# Reshaping a minibinder against a Brevibacillus pentapeptide repeat protein

The target is a pentapeptide repeat-containing protein from Brevibacillus, or possibly one domain of it: MDELHRVPGLLGVQFAYADLEGADFRHSRLYHANFHGANMRNAVFFEKDRERFALSVAQRQQIEWKTE

The starting design is a 93-residue minibinder: SIKEEAIKELKKRRNTIYVKLASAISEIFEGVENFSEDQEKFYNKMAGNLKNIDLEKFKKYFPDLYDKVKKVYQKAKKRMDIIEKIIKILESQ

Modelled complex:
């Protein structure tokens, strides 16, 4: 019996409850990252990535969004 | 204060190193299409905390990726640990 999985969606890095204040996420290759409960104050993202990650309304308001 | 701003900048740098470590590991694993049950359990535990990767177990479960992950992890871990020591010194003053 083969229990192998194809898992691009299961390989997400977990940032749950992490302190990510001021972290620069631009140019990062993060797939399916979990930000639940994370402190995103002054974290830096590209505006084009706004819909790429599951972020709460509060977290989106904490983030410094940068344009191209 | 100058000290408080230095601590904030150090924390931003430490946090960015952690994010870049996570990004590098995600990139290394992009080519992996299948995990065994044991590989998946180990990966999920590791992905939940990248600051303390068990490299001996990593080599057991992912021997083909060991050299790549060891290189990025040890570099990031050393840098984050140094930053943490500096922060603790500044906070103790």
């Amino acid at each position: 019996m083969d229990e192998l999985h194809r898992v691009p969606g299961l390989l997400g890095v977990q940032f749950a409850y992490a302190d990510l204040e001021g972290a620069d996420f631009r140019h990062s290759r993060l797939y399916h990252a979990n930000f639940h409960g994370a402190n995103m104050r002054n974290a830096v993202f590209f505006e084009k990535d706004r819909e790429r990650f599951a972020l709460s309304v509060a977290q989106r308001q904490q983030i410094e969004w940068k344009t191209e | 204060s100058i000290k408080e701003e230095a601590i904030k900048e150090l924390k931003k740098r430490r946090n960015t190193i952690y994010v870049k470590l996570a990004s590098a590991i995600s990139e290394i694993f992009e080519g992996v299409e299948n995990f065994s049950e044991d590989q998946e359990k180990f990966y999920n535990k590791m992905a939940g905390n990248l600051k303390n990767i068990d490299l001996e177990k990593f080599k057991k479960y992912f021997p083909d990726l060991y050299d790549k992950v060891k290189k990025v992890y040890q570099k990031a871990k050393k840098r984050m640990d140094i930053i943490e020591k500096i922060i603790k010194i500044l906070e103790s003053q």

The site is mostly loop, in the target's N-terminal half. The binder's first helix lies across it, with Tyr18, Val19 and Ala22 covering a hydrophobic patch formed by the target's Val13, Phe15 and Phe25. Beside them, binder residues Asn15, Thr16, Lys20 and Ser23 hydrogen-bond to target backbone between Asp19 and Arg29. The second helix meets the target around Leu11 and Gln14.

The structures and every shift in binding described here come from computation, and none has been checked by experiment. Each mutant is built on the current lead and compared with it, beginning with the starting design.

## Glutamate 33 to proline

Glu33, in the loop after the binder's first helix, only grazes the target's His5, Arg6 and Val7. With proline there, the mutant scores level with the current lead and is set aside.

Pro33 makes no lasting contact. Elsewhere, binder Ser23 and Ser26 pick up target Leu30 and Arg29 respectively, while binder Asn15 loses its packing on target Leu20. The glutamate seems to contribute little.

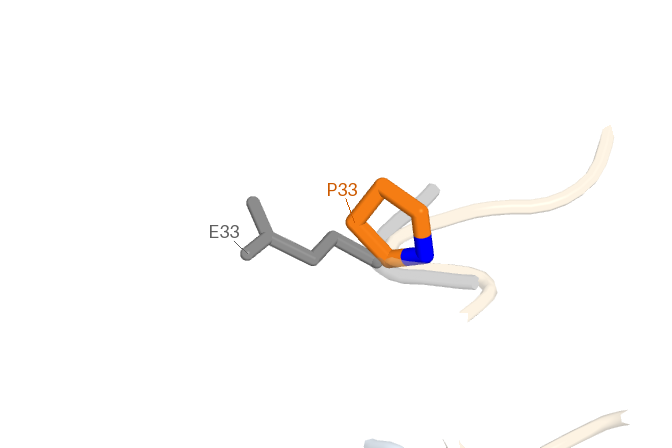
Glutamate 33 to proline, with the old side chain gray and the new one orange; target residues, blue in other close-ups, are too distant to be drawn. Throughout, dashed lines are the polar contacts of just the one model drawn; the discussion ignores those that don't recur across predictions.

## Asparagine 34 to glutamate

Next along the binder loop, Asn34 rests against the target's His5. Glutamate leaves predicted binding about where it was and is not kept.

Glu34 merely brushes target Arg6 and Pro8, and binder Ser26 gains a hydrogen bond to the backbone of target Arg29. The original contact appears dispensable.

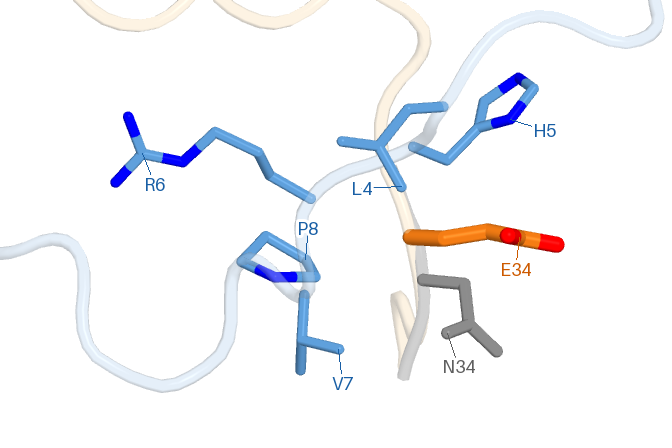
Asparagine 34 to glutamate, beside the target stretch from Leu4 to Pro8.

## Tyrosine 43 to phenylalanine

On the binder's second helix, Tyr43 packs against target Leu11 and hydrogen-bonds to its backbone. Removing the hydroxyl gives a mutant that scores about the same, so tyrosine stays.

Phe43 keeps the packing without the bond, while binder Phe35 and Glu40 settle against target Pro8 and Leu11. Either the bond is worth little or the new packing offsets its loss.

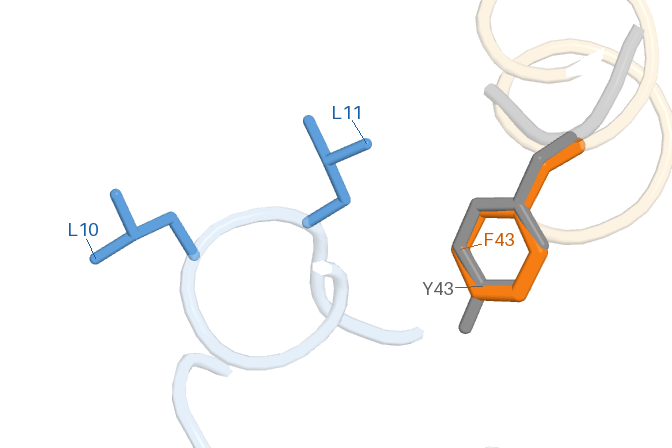
Tyrosine 43 to phenylalanine, with target Leu10 and Leu11.

## Lysine 20 to tryptophan

Lys20 reaches from the binder's first helix to hydrogen-bond with the target's Ser28 and the backbone of its Asp24 and Arg26. The tryptophan mutant is predicted to bind more weakly and is dropped.

Trp20 finds no stable partner. A flexible lysine can offer its amino group to several oxygens at once, which a rigid indole probably cannot imitate here.

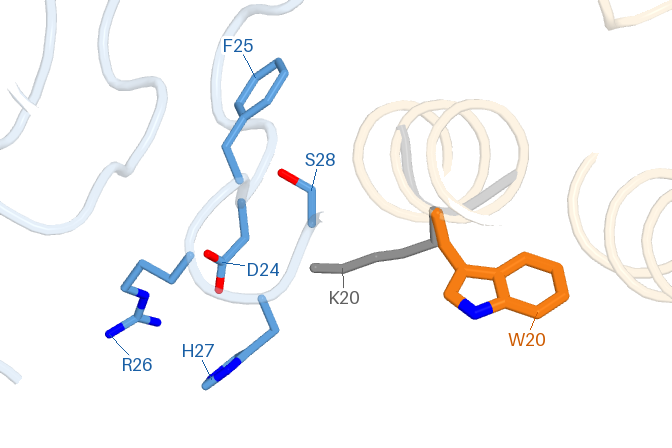
Lysine 20 to tryptophan, beside target residues Asp24 to Ser28.

## Glutamate 30 to valine and asparagine 34 to histidine

Glu30, late in the binder's first helix, forms a salt bridge with target Arg29 and both packs and hydrogen-bonds with target Tyr31. Binder Asn34 lies on target His5. Replacing both makes no appreciable difference to predicted binding, and the current lead stands.

Val30 retains only the packing on Tyr31, and His34 hardly reaches His5. The glutamate's polar contacts may be worth little because water competes for them.

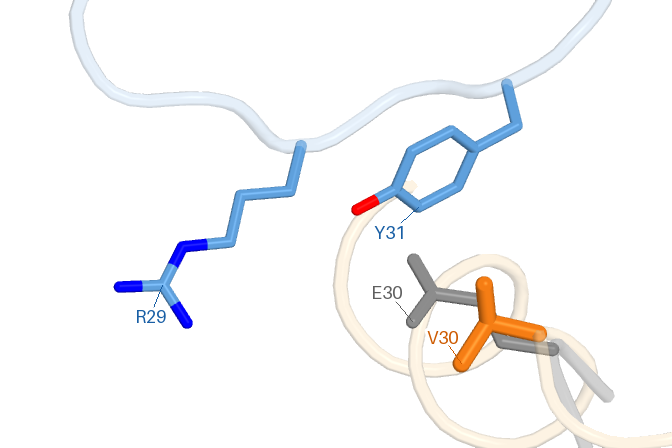
Glutamate 30 to valine, with target Arg29 and Tyr31.

## Glutamate 40 to phenylalanine

Glu40, on the binder's second helix, has no settled contact with the target. The phenylalanine mutant scores alongside the current lead and is not carried forward.

The ring does lie against target His5 and Leu11, and binder Glu37 gains a hydrogen bond to that histidine. The contacts do not explain why this brings no benefit.

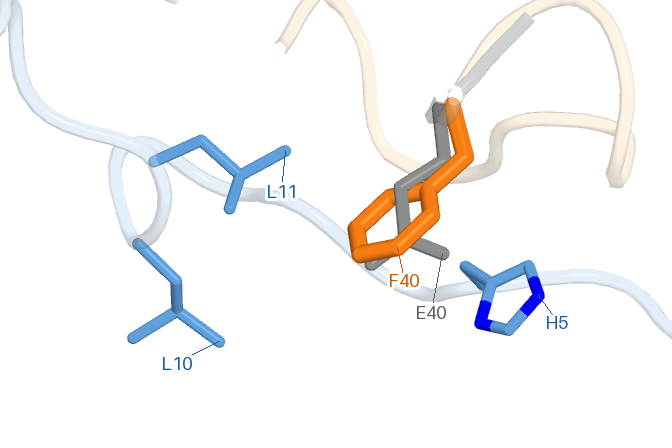
Glutamate 40 to phenylalanine, with target His5, Leu10 and Leu11.

## Glutamate 33 to leucine

This replacement puts a hydrophobic residue where binder Glu33 skims target His5, Arg6 and Val7. Predicted binding is essentially unchanged, and glutamate remains.

Leu33 makes only glancing contact with target Leu4 and Val7, probably burying too little surface to matter.

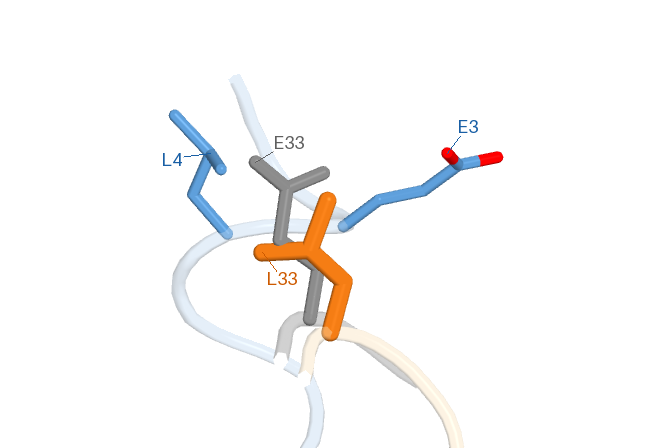
Glutamate 33 to leucine, near target Glu3 and Leu4.

## Alanine 47 to leucine

Ala47, on the binder's second helix, holds target Gln14 through a hydrogen bond between their backbones. The leucine mutant is predicted to bind more tightly and becomes the current lead.

Leu47 preserves that bond and lays its side chain over target Gly12 and Val13. Binder Val19 also gains contact with target Phe15, while binder Tyr43 loses its bond to target Leu11. In this background, covering more of the hydrophobic patch is a plausible source of the gain.

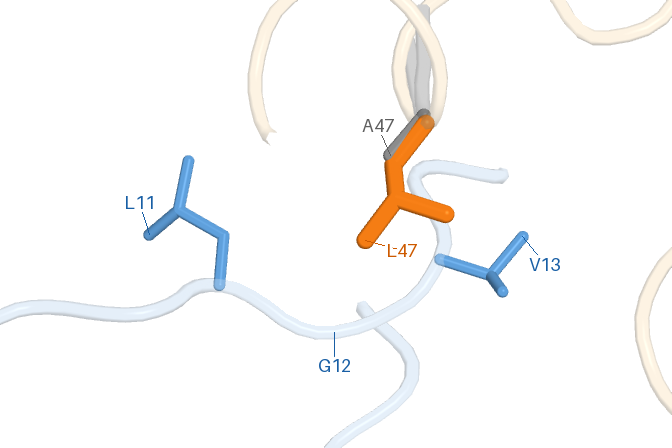
Alanine 47 to leucine, with target Leu11, Gly12 and Val13.

## Asparagine 15 to tyrosine and glutamate 40 to leucine

Binder Asn15 hydrogen-bonds to the backbone of target Asp19 and Glu21 and touches target Ala23. In the current lead, binder Glu40 rests on target Leu10. The double mutant scores far below the lead and is discarded.

The model cannot place this binder reliably, so there are no new contacts to read. I suspect position 15, since tyrosine cannot reproduce a compact amide's bonds and position 40 tolerated phenylalanine, but neither replacement is tested alone.

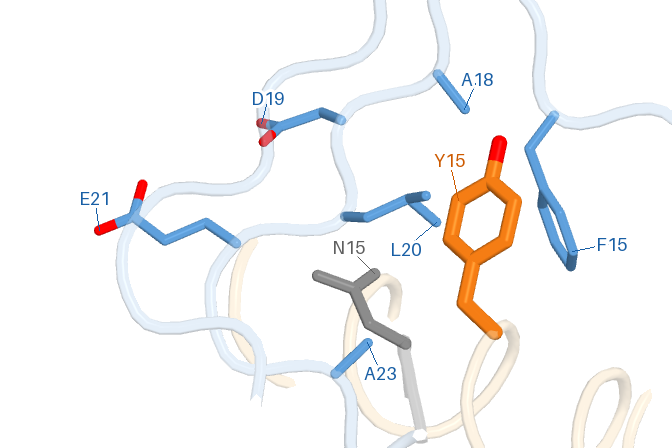
Asparagine 15 to tyrosine, among target residues including Asp19, Glu21 and Ala23.

## Valine 19 to phenylalanine

Binder Val19 sits in the middle of the interface, against target Phe15 and Phe25. With phenylalanine in its place, the binder is predicted to bind far more weakly, so valine is retained.

No trustworthy arrangement of the complex emerges. An aromatic ring matches the patch chemically, but a space that fits valine is probably too small for it.

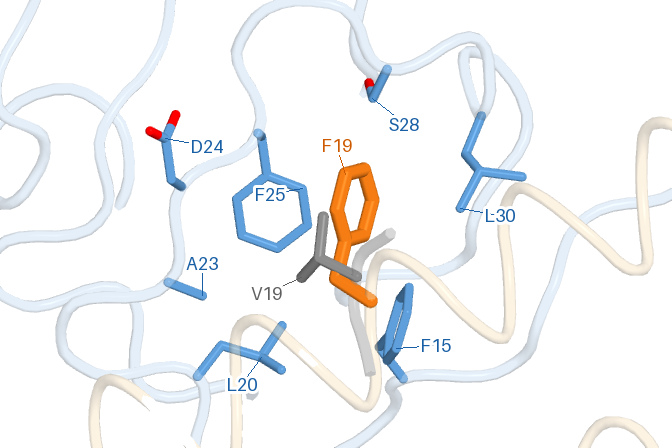
Valine 19 to phenylalanine, among target residues including Phe15, Phe25 and Leu30.

## Glutamate 33 to aspartate and glutamate 37 to lysine

Binder Glu33 now hydrogen-bonds through its backbone to target Arg6, whereas Glu37, on the binder's second helix, has no regular partner. The mutant scores on a par with the current lead, and neither replacement is adopted.

Neither Asp33 nor Lys37 engages the target steadily. Both positions seem peripheral, given that even a charge reversal passes unnoticed.

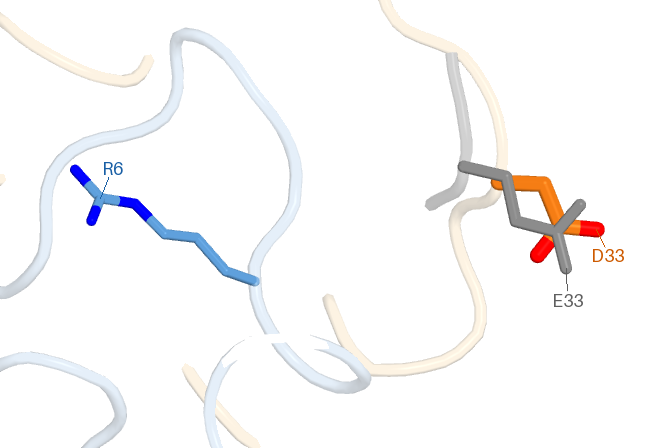
Glutamate 33 to aspartate, near target Arg6.

## Serine 23 to aspartate and serine 26 to glutamate

Both serines lie on the binder's first helix. Ser23 touches target Ser28 and hydrogen-bonds to the backbone of target Arg29, while Ser26 scarcely reaches target Val13, Arg29 and Leu30. This mutant scores above the current lead and takes its place.

Asp23 keeps the serine's contacts, adding a hydrogen bond to target Ser28 and packing against target Leu30. Glu26 extends to target Leu4, Val13 and Leu30, and binder Ala22 also meets Leu30. In exchange, binder Val19 leaves target Phe15, binder Glu27 leaves target Arg29, and binder Lys20 loses its bond to target Arg26.

Neither new acid forms a salt bridge, so reach and fit may matter more than charge. The gain belongs to the pair, since neither is tested separately.

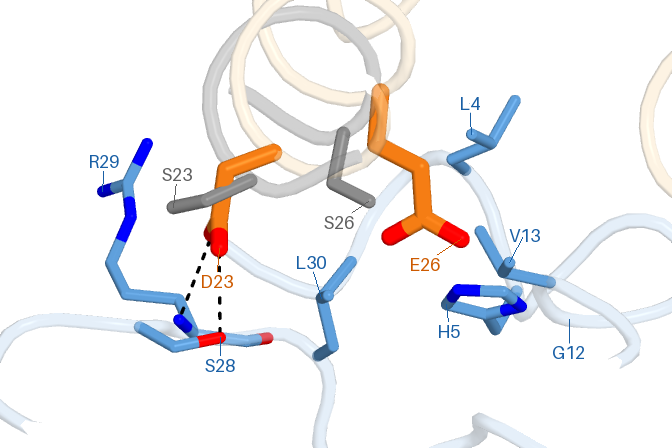
Serine 23 to aspartate and serine 26 to glutamate, with target residues including Leu4, Val13, Ser28, Arg29 and Leu30.

## Glutamate 30 to isoleucine

In the current lead, binder Glu30 is salt-bridged to target Arg29. Isoleucine neither raises nor lowers predicted binding appreciably, and is not kept.

Ile30 leans on target Leu4 instead. As with the earlier valine, the salt bridge looks replaceable.

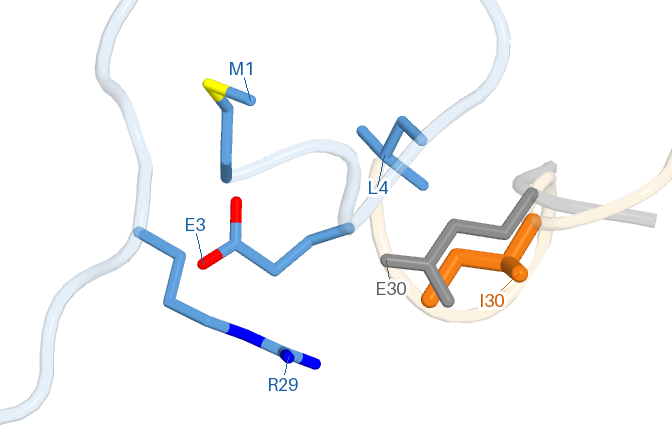
Glutamate 30 to isoleucine, with target Met1, Glu3, Leu4 and Arg29.

## Tyrosine 18 to leucine and valine 19 to tryptophan

Binder Tyr18 lies against target Phe15, and binder Val19 against target Phe25. Changed together, they give a mutant that scores far below the current lead and goes no further.

The modelled complex is too uncertain to interpret. Crowding by tryptophan is the likeliest cause, because phenylalanine alone at position 19 was similarly damaging.

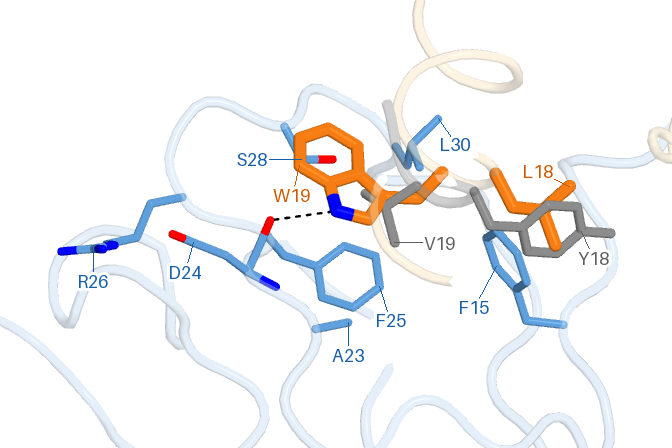
Valine 19 to tryptophan and tyrosine 18 to leucine, with target residues including Phe15 and Phe25.

## Tyrosine 18 to leucine and leucine 47 to alanine

Here the replacement of binder Tyr18, on target Phe15, is paired with a reversal at binder Leu47, which covers target Gly12 and Val13 and bonds to target Gln14. The mutant is predicted to bind about as tightly as the current lead, which stays.

Leu18 still contacts Phe15, strengthening the case against tryptophan in the previous mutant. Ala47 keeps only the backbone bond, and binder Glu26 gains packing and a hydrogen bond with target His5. Leucine 47 may matter less in this background, or the other changes may compensate for its loss.

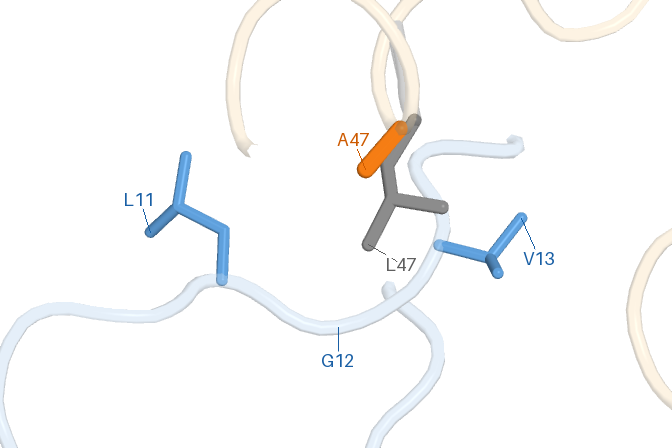
Leucine 47 to alanine, with target Leu11, Gly12 and Val13.

## Asparagine 44 to serine and leucine 47 to isoleucine

Asn44, on the binder's second helix, hydrogen-bonds to the backbone of target Gly9 and Leu11 and touches that leucine. A turn later, binder Leu47 contacts target Gly12, Val13 and Gln14. The double mutant scores no differently to speak of and is left behind.

Ser44 only just reaches Leu11, while Ile47 keeps the Val13 packing and the Gln14 bond. Binder Glu26 gains a bond to the backbone of target Val13, and binder Glu40 loses contact with target Gly9. This region seems able to absorb modest changes.

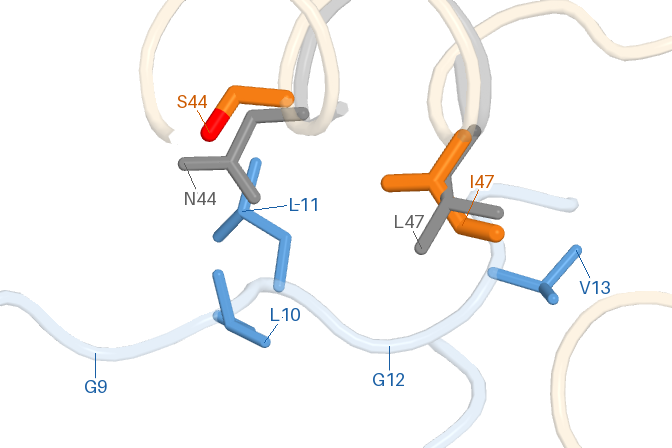
Leucine 47 to isoleucine and asparagine 44 to serine, along target residues Gly9 to Val13.

## The final design

The best design carries alanine 47 to leucine, serine 23 to aspartate and serine 26 to glutamate. It is predicted to bind far more tightly than the starting design, and its interface is modelled with confidence.

Its sequence is: SIKEEAIKELKKRRNTIYVKLADAIEEIFEGVENFSEDQEKFYNKMLGNLKNIDLEKFKKYFPDLYDKVKKVYQKAKKRMDIIEKIIKILESQ

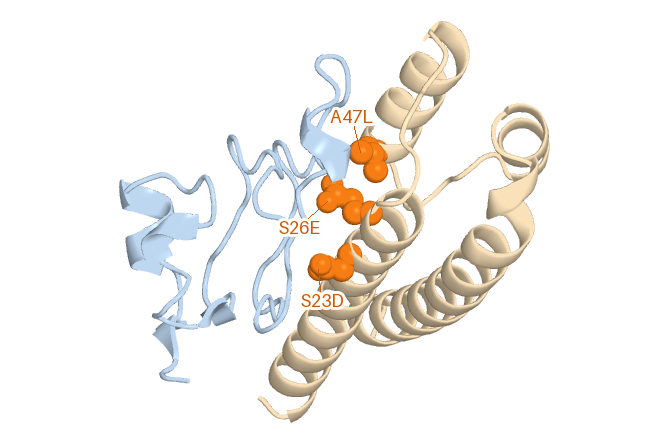
The whole final complex, with the target pale blue, the binder pale orange and the side chains that differ from the start as orange spheres.

## What this target wants from a binder

The predictions favor a helix that fits closely over the target's Val13, Phe15, Phe25 and Leu30 while hydrogen-bonding to the neighbouring backbone. On the binder, that means a small hydrophobic residue such as valine at 19, tyrosine or apparently leucine at 18, lysine at 20 and probably asparagine at 15. Aspartate at 23 together with glutamate at 26 is preferred to two serines, seemingly because the pair reaches more of the target.

On the second helix, binder position 47 keeps its backbone bond to target Gln14 with each side chain tried. Leucine adds packing that helps in at least one background, though alanine and isoleucine hold level alongside other replacements.

The replacements tried at binder positions 30, 33, 34, 37, 43 and 44, and phenylalanine at 40, bring no predicted gain. The changes to avoid are large aromatic residues at 19, at 20 and probably at 15, where close fit and hydrogen bonds appear to count for more than added hydrophobic bulk.